# Mutants of a Minibinder against an Actinomycete Chorismate Mutase

The starting design was a 75-residue minibinder modelled against an intracellular chorismate mutase from Actinomycetes.

Target sequence: MTMETEQLPDIDELRQEIDRLDAEILAAVKRRTEVSQAIGKVRMANGGTRLVHSREMKVIERYSELGPDGKDLAMLLLRMGRGRLGH

Starting design: SKEIKQRIADLEETLRLVRERKKDDEDDLKEAIEAANPNKDIIAYLKFYIKGDNEQIAETIAEIIIAKIELAASQ

Backbone model:
């Protein structure tokens, strides 16, 4: 209970920071998914074309800064952003 | 009823659209695998996309079956 130094962070403060970061990440992923799916709908309305691999590769490359787990995260984000077709 | 018939028509159109997307993804995957210098990341995300296509196809087929049963029960 009593801290030996006032500069040492306690676990509860670190957990609050994680909770805040998780909220930011979730909001960003939701918005990214919405924007990506909106782009896909515009492409479909404009005559739908095959994938543009250079765009997907840029996303994967961006997240590879986090290592192999970052590539897996990018693939999940790409699949979420592609979304469902039809109704 | 006409509402159930319309839902079946919408689901059948969805199924055609997803099957077309799956075929395009499969063609892209074949090209990526057969490329002179295959890119593992392209191959990986195409496989993940195809998995999603398959999941939506299976779900859509199940919804069509359920809707057709409902239509038969309503007649």
């Amino acid at each position: 209970m009593t801290m030996e130094t006032e500069q040492l962070p306690d676990i509860d403060e670190l957990r609050q920071e994680i909770d805040r970061l998780d909220a930011e990440i979730l909001a960003a992923v939701k918005r990214r998914t919405e924007v990506s799916q909106a782009i896909g709908k515009v492409r479909m309305a404009n005559g739908g074309t095959r994938l543009v691999h250079s765009r997907e590769m840029k996303v994967i490359e961006r997240y590879s800064e986090l290592g192999p787990d970052g590539k897996d995260l990018a693939m999940l984000l790409l699949r979420m952003g592609r979304g469902r077709l039809g109704h | 009823s006409k509402e159930i018939k319309q839902r079946i028509a919408d689901l059948e159109e969805t199924l055609r659209l997803v099957r077309e997307r799956k075929k395009d993804d499969e063609d892209d995957l074949k090209e990526a695998i057969e490329a002179a210098n295959p890119n593992k990341d392209i191959i990986a995300y195409l496989k993940f996309y195809i998995k999603g296509d398959n999941e939506q196809i299976a779900e859509t087929i199940a919804e069509i079956i359920i809707a057709k049963i409902e239509l038969a029960a309503s007649q």

The binder's first helix lay along the target loop from Gly83 to His87. Its second crossed a helical surface including target Met57, Ile60 and Met75, and offered acidic side chains to target Lys71, Arg79, Arg82 and Arg84. All structures and binding outcomes here were computed, not measured.

## 1. R21Y

The first-helix mutation R21Y ranked worse than the starting design. Binder Arg21 had rested against target Arg82 and Leu85 and hydrogen-bonded to the backbone of target Gly83. The tyrosine could not be placed reliably, so loss of that bond was only a possible explanation.

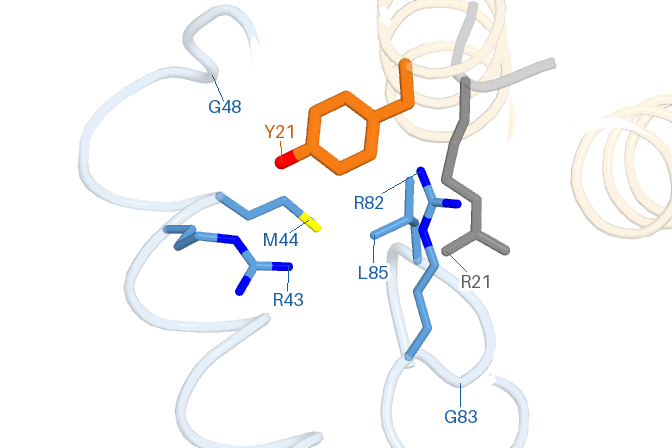
R21Y is shown with the old side chain gray, the new one orange, and target residues including Arg82, Gly83 and Leu85 blue. These views use one predicted model apiece and draw its polar contacts as dashes; a bond that most other predictions lack is treated as absent in the text.

## 2. D28W

With D28W, also in the first helix, computed binding was essentially unchanged. Binder Asp28 had only grazed target Arg50, Leu51 and His53. Tryptophan settled against that leucine without evident benefit, and the starting design was retained.

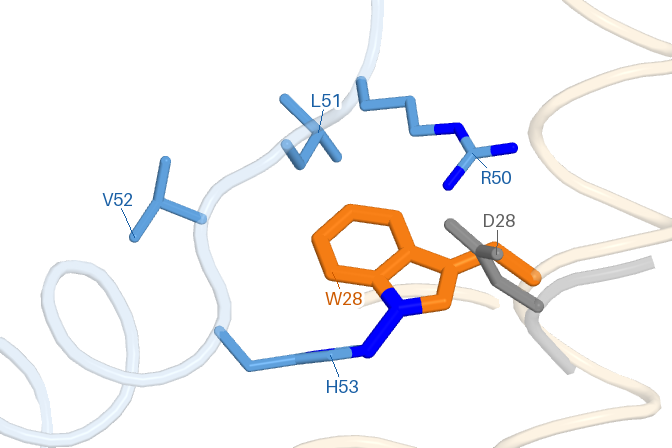
D28W is shown beside target Arg50, Leu51, Val52 and His53.

## 3. F48L

The second-helix mutant F48L came out far behind in the prediction. Binder Phe48 had lain against target Met75, Leu76 and Arg79. Leucine is also hydrophobic, but may have been too small to cover this patch; its modelled position was too uncertain to tell.

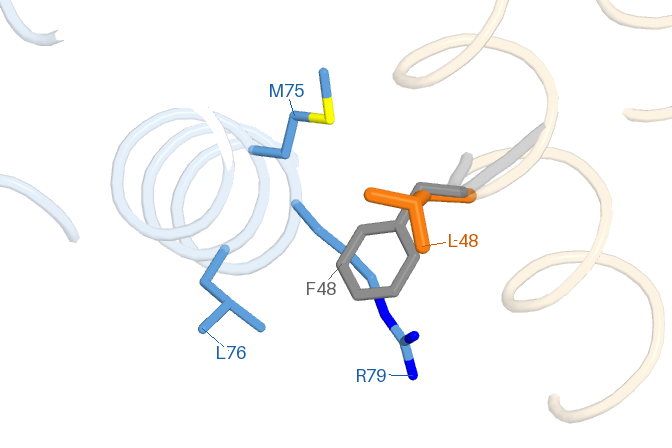
F48L is overlaid on the earlier design's pose, with target Met75, Leu76 and Arg79.

## 4. A44S and E55Q

Combining A44S and E55Q in the second helix left the ranking about level, and neither was kept. Serine, like alanine, only brushed target Met75. Binder Gln55 gave up the glutamate's salt bridge to target Arg79, while binder Phe48 gained a backbone hydrogen bond to that arginine. The bridge may have been dispensable, or its loss offset.

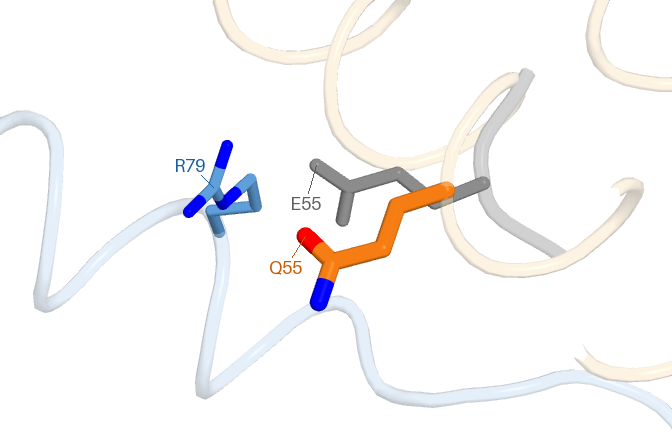
E55Q is shown with target Arg79.

## 5. I42L and K51Q

The mutant carrying I42L and K51Q ranked better and became the best design so far. On the second helix, binder Leu42 kept isoleucine's contact with target Met57 and also reached target His53, whereas Gln51, like the lysine, scarcely met target Arg79. Binder Asp28 gained a hydrogen bond to target His53, and binder Tyr45 added contacts with target Met57 and Leu78. Closer packing or less positive charge near the arginine could have helped, but the mutations were not separated.

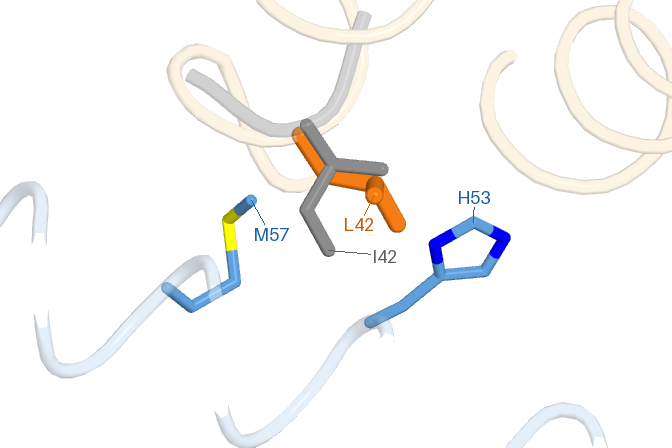
I42L is shown with target His53 and Met57.

## 6. F48I and S74E

Computed binding fell sharply when F48I and S74E were added to the second helix. Binder Phe48 had covered target Met75, Leu76 and Arg79, while binder Ser74 had no lasting contact. Neither replacement could be located with confidence. Loss of the ring was the likelier cause, given F48L, though S74E could not be excluded.

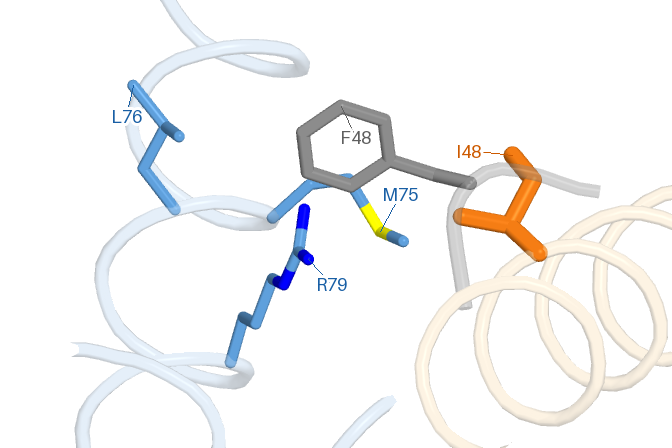
F48I is shown with target Met75, Leu76 and Arg79.

## 7. Q56R

Q56R, in the second helix, roughly tied with the best design so far and was set aside. Binder Gln56 had touched target Arg84 and hydrogen-bonded to the backbone of target Leu85. Arginine preserved these interactions and added hydrogen bonds to target His87 and the Arg84 backbone. Repulsion from Arg84, and a lost contact between binder Leu17 and target Leu85, may have cancelled the gain.

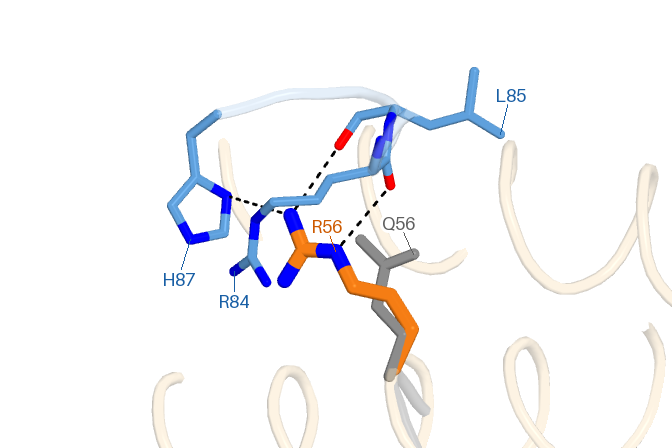
Q56R is shown beside target Arg84, Leu85 and His87.

## 8. F48D

F48D ranked worse than the best design so far. Binder Asp48 still touched target Met75 and formed salt bridges with target Arg79 and Arg82, but no longer reached target Leu76. Contacts shifted elsewhere, with binder Arg21 losing its bond to target Gly83. Charge pairing apparently compensated only partly for the missing ring.

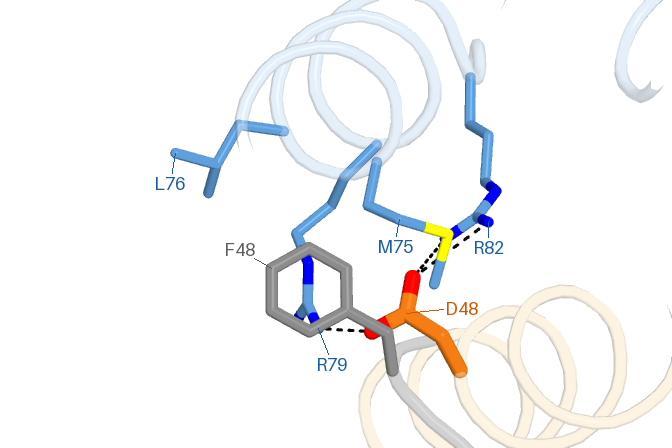
F48D is shown with target Met75, Leu76, Arg79 and Arg82.

## 9. R21L

R21L sent computed binding steeply down. Binder Leu21 stayed against target Arg82 and Leu85 and removed a like-charge pairing, but its side chain could not hydrogen-bond to target Gly83. Binder Thr14 and Leu17 also lost their hold on the loop, suggesting that arginine's long, polar side chain had anchored the first helix there.

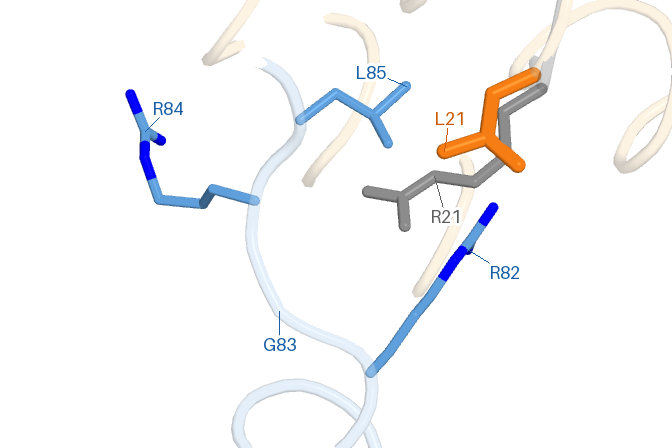
R21L is shown with target Arg82, Gly83, Arg84 and Leu85.

## 10. E63K

The second-helix charge reversal E63K came out ahead in the prediction and was carried forward. Binder Glu63 had made no persistent contact. Lys63 lay near target Arg84, and binder Asp41 now approached target Glu61. Both pairings joined like charges, so the contacts did not explain the improvement.

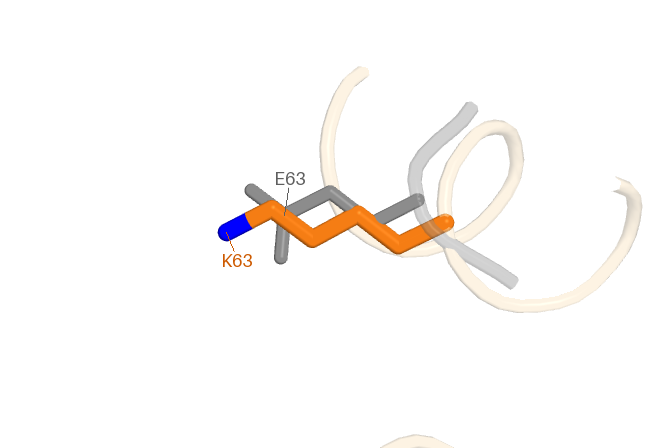
E63K is shown with no target residue close enough to be drawn.

## 11. D28L and L46V

Together, D28L and L46V ranked worse. In the best design so far, binder Asp28 formed a salt bridge with target Arg50 and a hydrogen bond with target His53; leucine merely leaned on the histidine. On the second helix, binder Val46 lost leucine's faint contact with the same histidine. The polar losses seemed the larger change, but D28L was not isolated, and D28W had been tolerated before these bonds appeared.

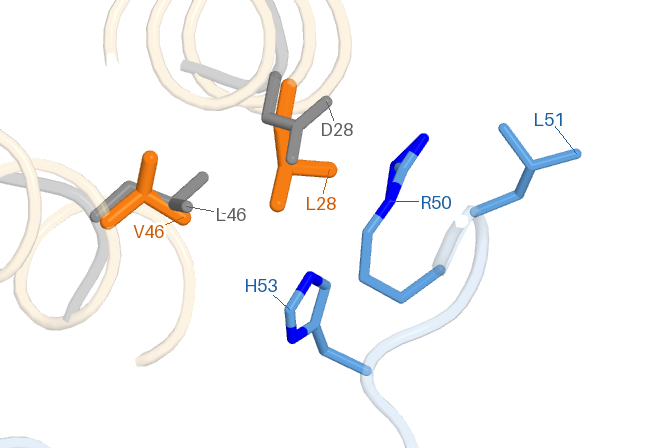
D28L and L46V are shown with target Arg50, Leu51 and His53.

## 12. D41F and Y49D

The second-helix pair D41F and Y49D fell far behind in the prediction. Binder Phe41 still touched target Lys71 but lacked the aspartate's salt bridge to it and contact with target Ile60. Binder Asp49 gained a salt bridge to target Arg82 while losing tyrosine's packing against target Arg79, and binder Tyr45 parted from target His53. Either mutation, or both, could have been responsible.

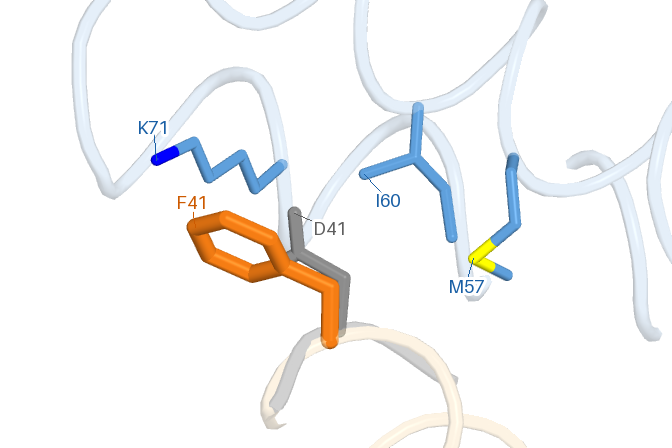
D41F is shown with target Met57, Ile60 and Lys71.

## 13. Q51W

Computed binding went down with Q51W. Binder Trp51 pressed against target Arg79, which glutamine had hardly reached, but the backbone hydrogen bond between binder Phe48 and that arginine disappeared. The bulky ring may have displaced the arginine from a more useful position.

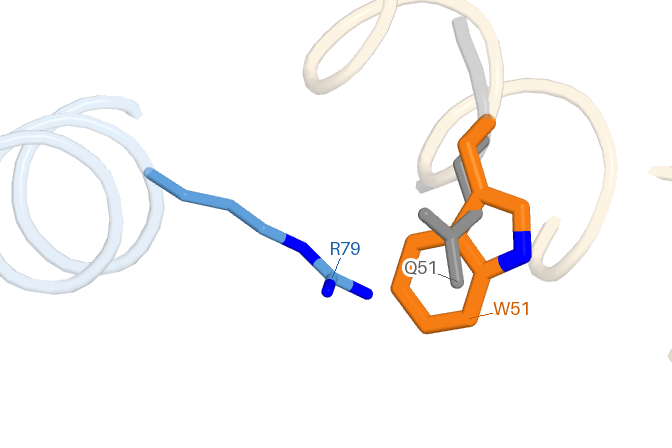
Q51W is shown beside target Arg79.

## 14. G52S

G52S, in the second helix, ranked worse. Binder Gly52 had only skimmed target Arg79, whereas serine touched it and formed a hydrogen bond. Meanwhile, binder Phe48 and Tyr45 lost their hydrogen bonds to target Arg79 and His53, respectively. Glycine plausibly left room that the arginine needed.

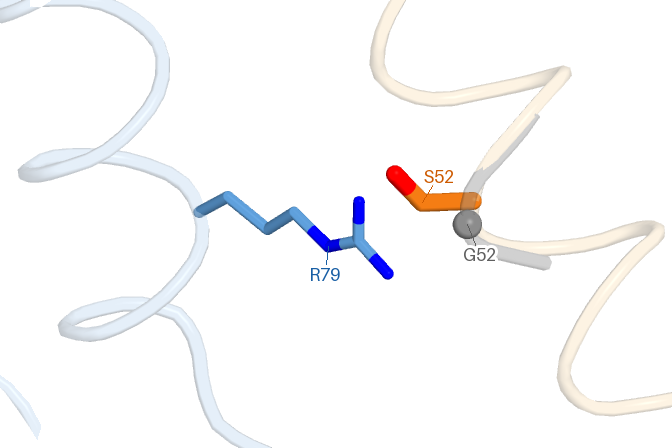
G52S is shown with target Arg79.

## 15. D10L

The first-helix mutation D10L made no appreciable difference to the ranking and was not kept. Binder Asp10 had rested on target His87, while leucine found no stable partner. This peripheral contact appeared to contribute little.

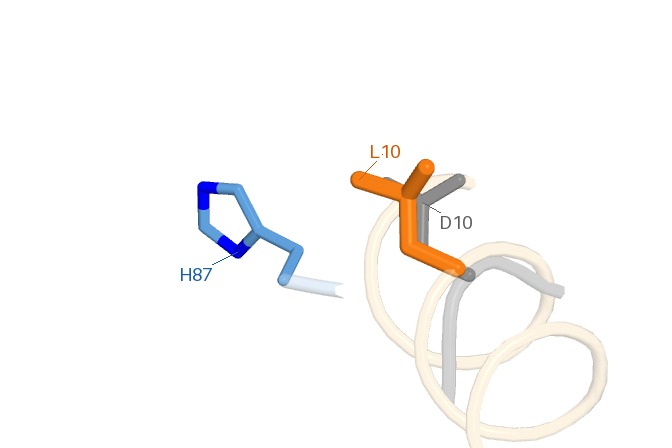
D10L is shown with target His87.

## 16. Y45M

Computed binding went up with Y45M, making this second-helix mutant the best design so far. Binder Met45 retained tyrosine's packing against target His53, Glu56, Met57 and Ile60, but not its hydrogen bond to His53 or contact with target Leu78. Binder Ala44 now met target Met75, although binder Asp53 lost its salt bridge to target Arg82. Flexible methionine may have fitted this surface more comfortably than a rigid ring.

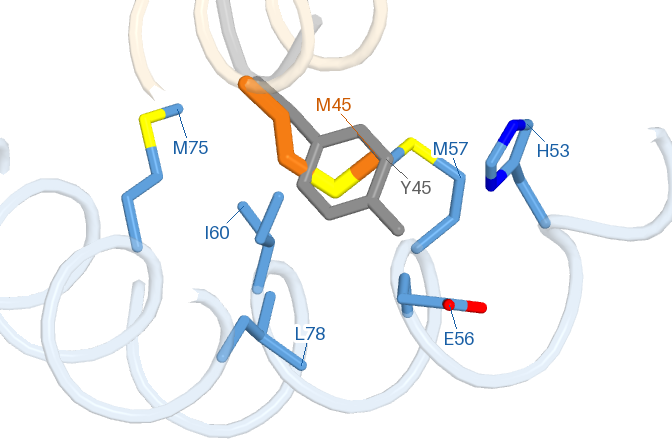
Y45M is shown among target His53, Glu56, Met57, Ile60, Met75 and Leu78.

## 17. M45L and Y49W

M45L with Y49W came out behind in the prediction. Binder Leu45 kept target Glu56 but exchanged target His53, Met57 and Ile60 for Met75 and Leu78. Binder Trp49 left target Leu78 and reached His53 and Glu56, while staying on Arg79 and Arg82. The rearranged packing presumably fitted less well, though neither mutation could be blamed alone.

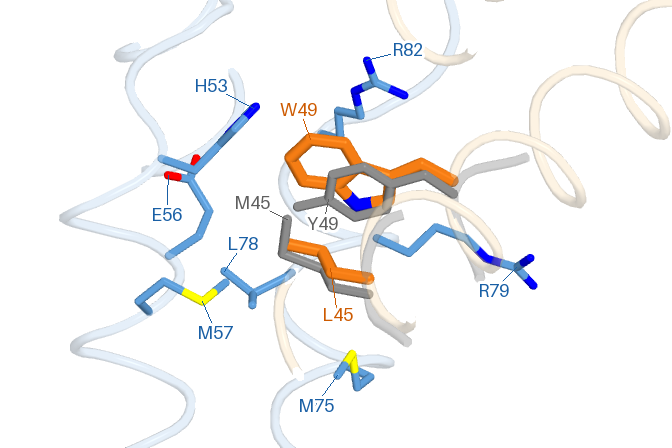
M45L and Y49W are shown with target residues including His53, Glu56, Met75, Leu78 and Arg79.

## 18. F48Q

F48Q ranked far worse than the best design so far. Binder Gln48 touched only target Met75, losing phenylalanine's contacts with target Leu76 and Arg79 and the backbone hydrogen bond to the latter. A neutral polar side chain seemingly offered neither the ring's coverage nor aspartate's partial compensation by charge.

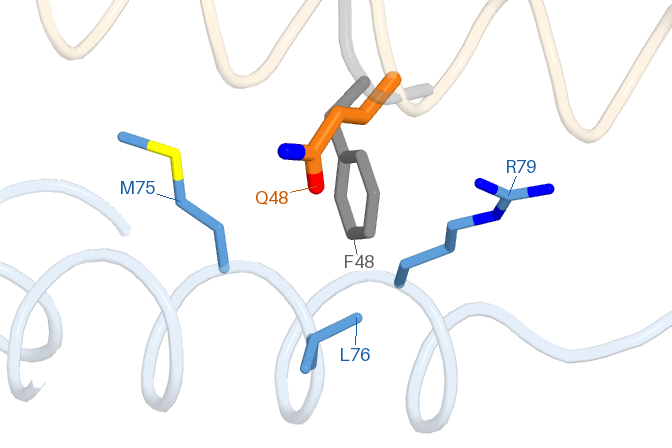
F48Q is shown with target Met75, Leu76 and Arg79.

## The final design and the target's preferences

The best design overall was mutant 16, which carried I42L, K51Q, E63K and Y45M. It ranked far better than the start, and its interface was predicted with confidence.

Final design: SKEIKQRIADLEETLRLVRERKKDDEDDLKEAIEAANPNKDLIAMLKFYIQGDNEQIAETIAKIIIAKIELAASQ

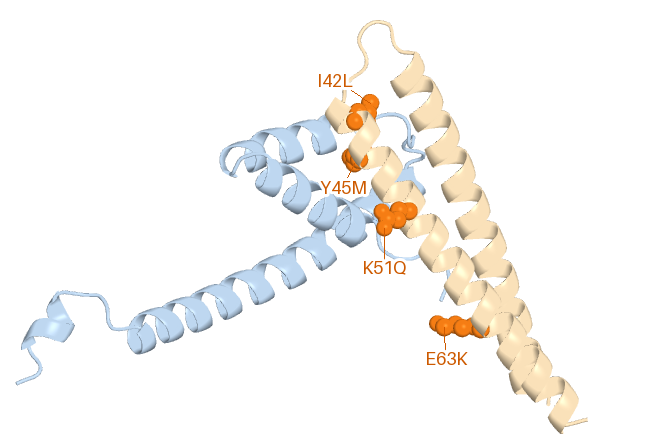
The final complex is shown with the target pale blue, the binder pale orange, and side chains differing from the start as orange spheres.

The predictions favored phenylalanine at binder position 48, spanning target Met75, Leu76 and Arg79, and arginine at position 21, bonded to the target loop's backbone. Every mutant that replaced either ranked lower. Against target His53 and Met57, they preferred methionine to tyrosine at binder position 45. Binder Leu42 and Gln51 were favored as a pair, and Lys63 for reasons the contacts left unclear.

Paired mutations gave more tentative support to keeping binder Asp28 and Asp41 opposite target Arg50 and Lys71, and binder Tyr49 against target Arg79 and Arg82. The predictions disfavored crowding target Arg79 with larger side chains at binder positions 51 and 52, and trading the aromatic packing at position 48 for salt bridges, even on this arginine-rich surface.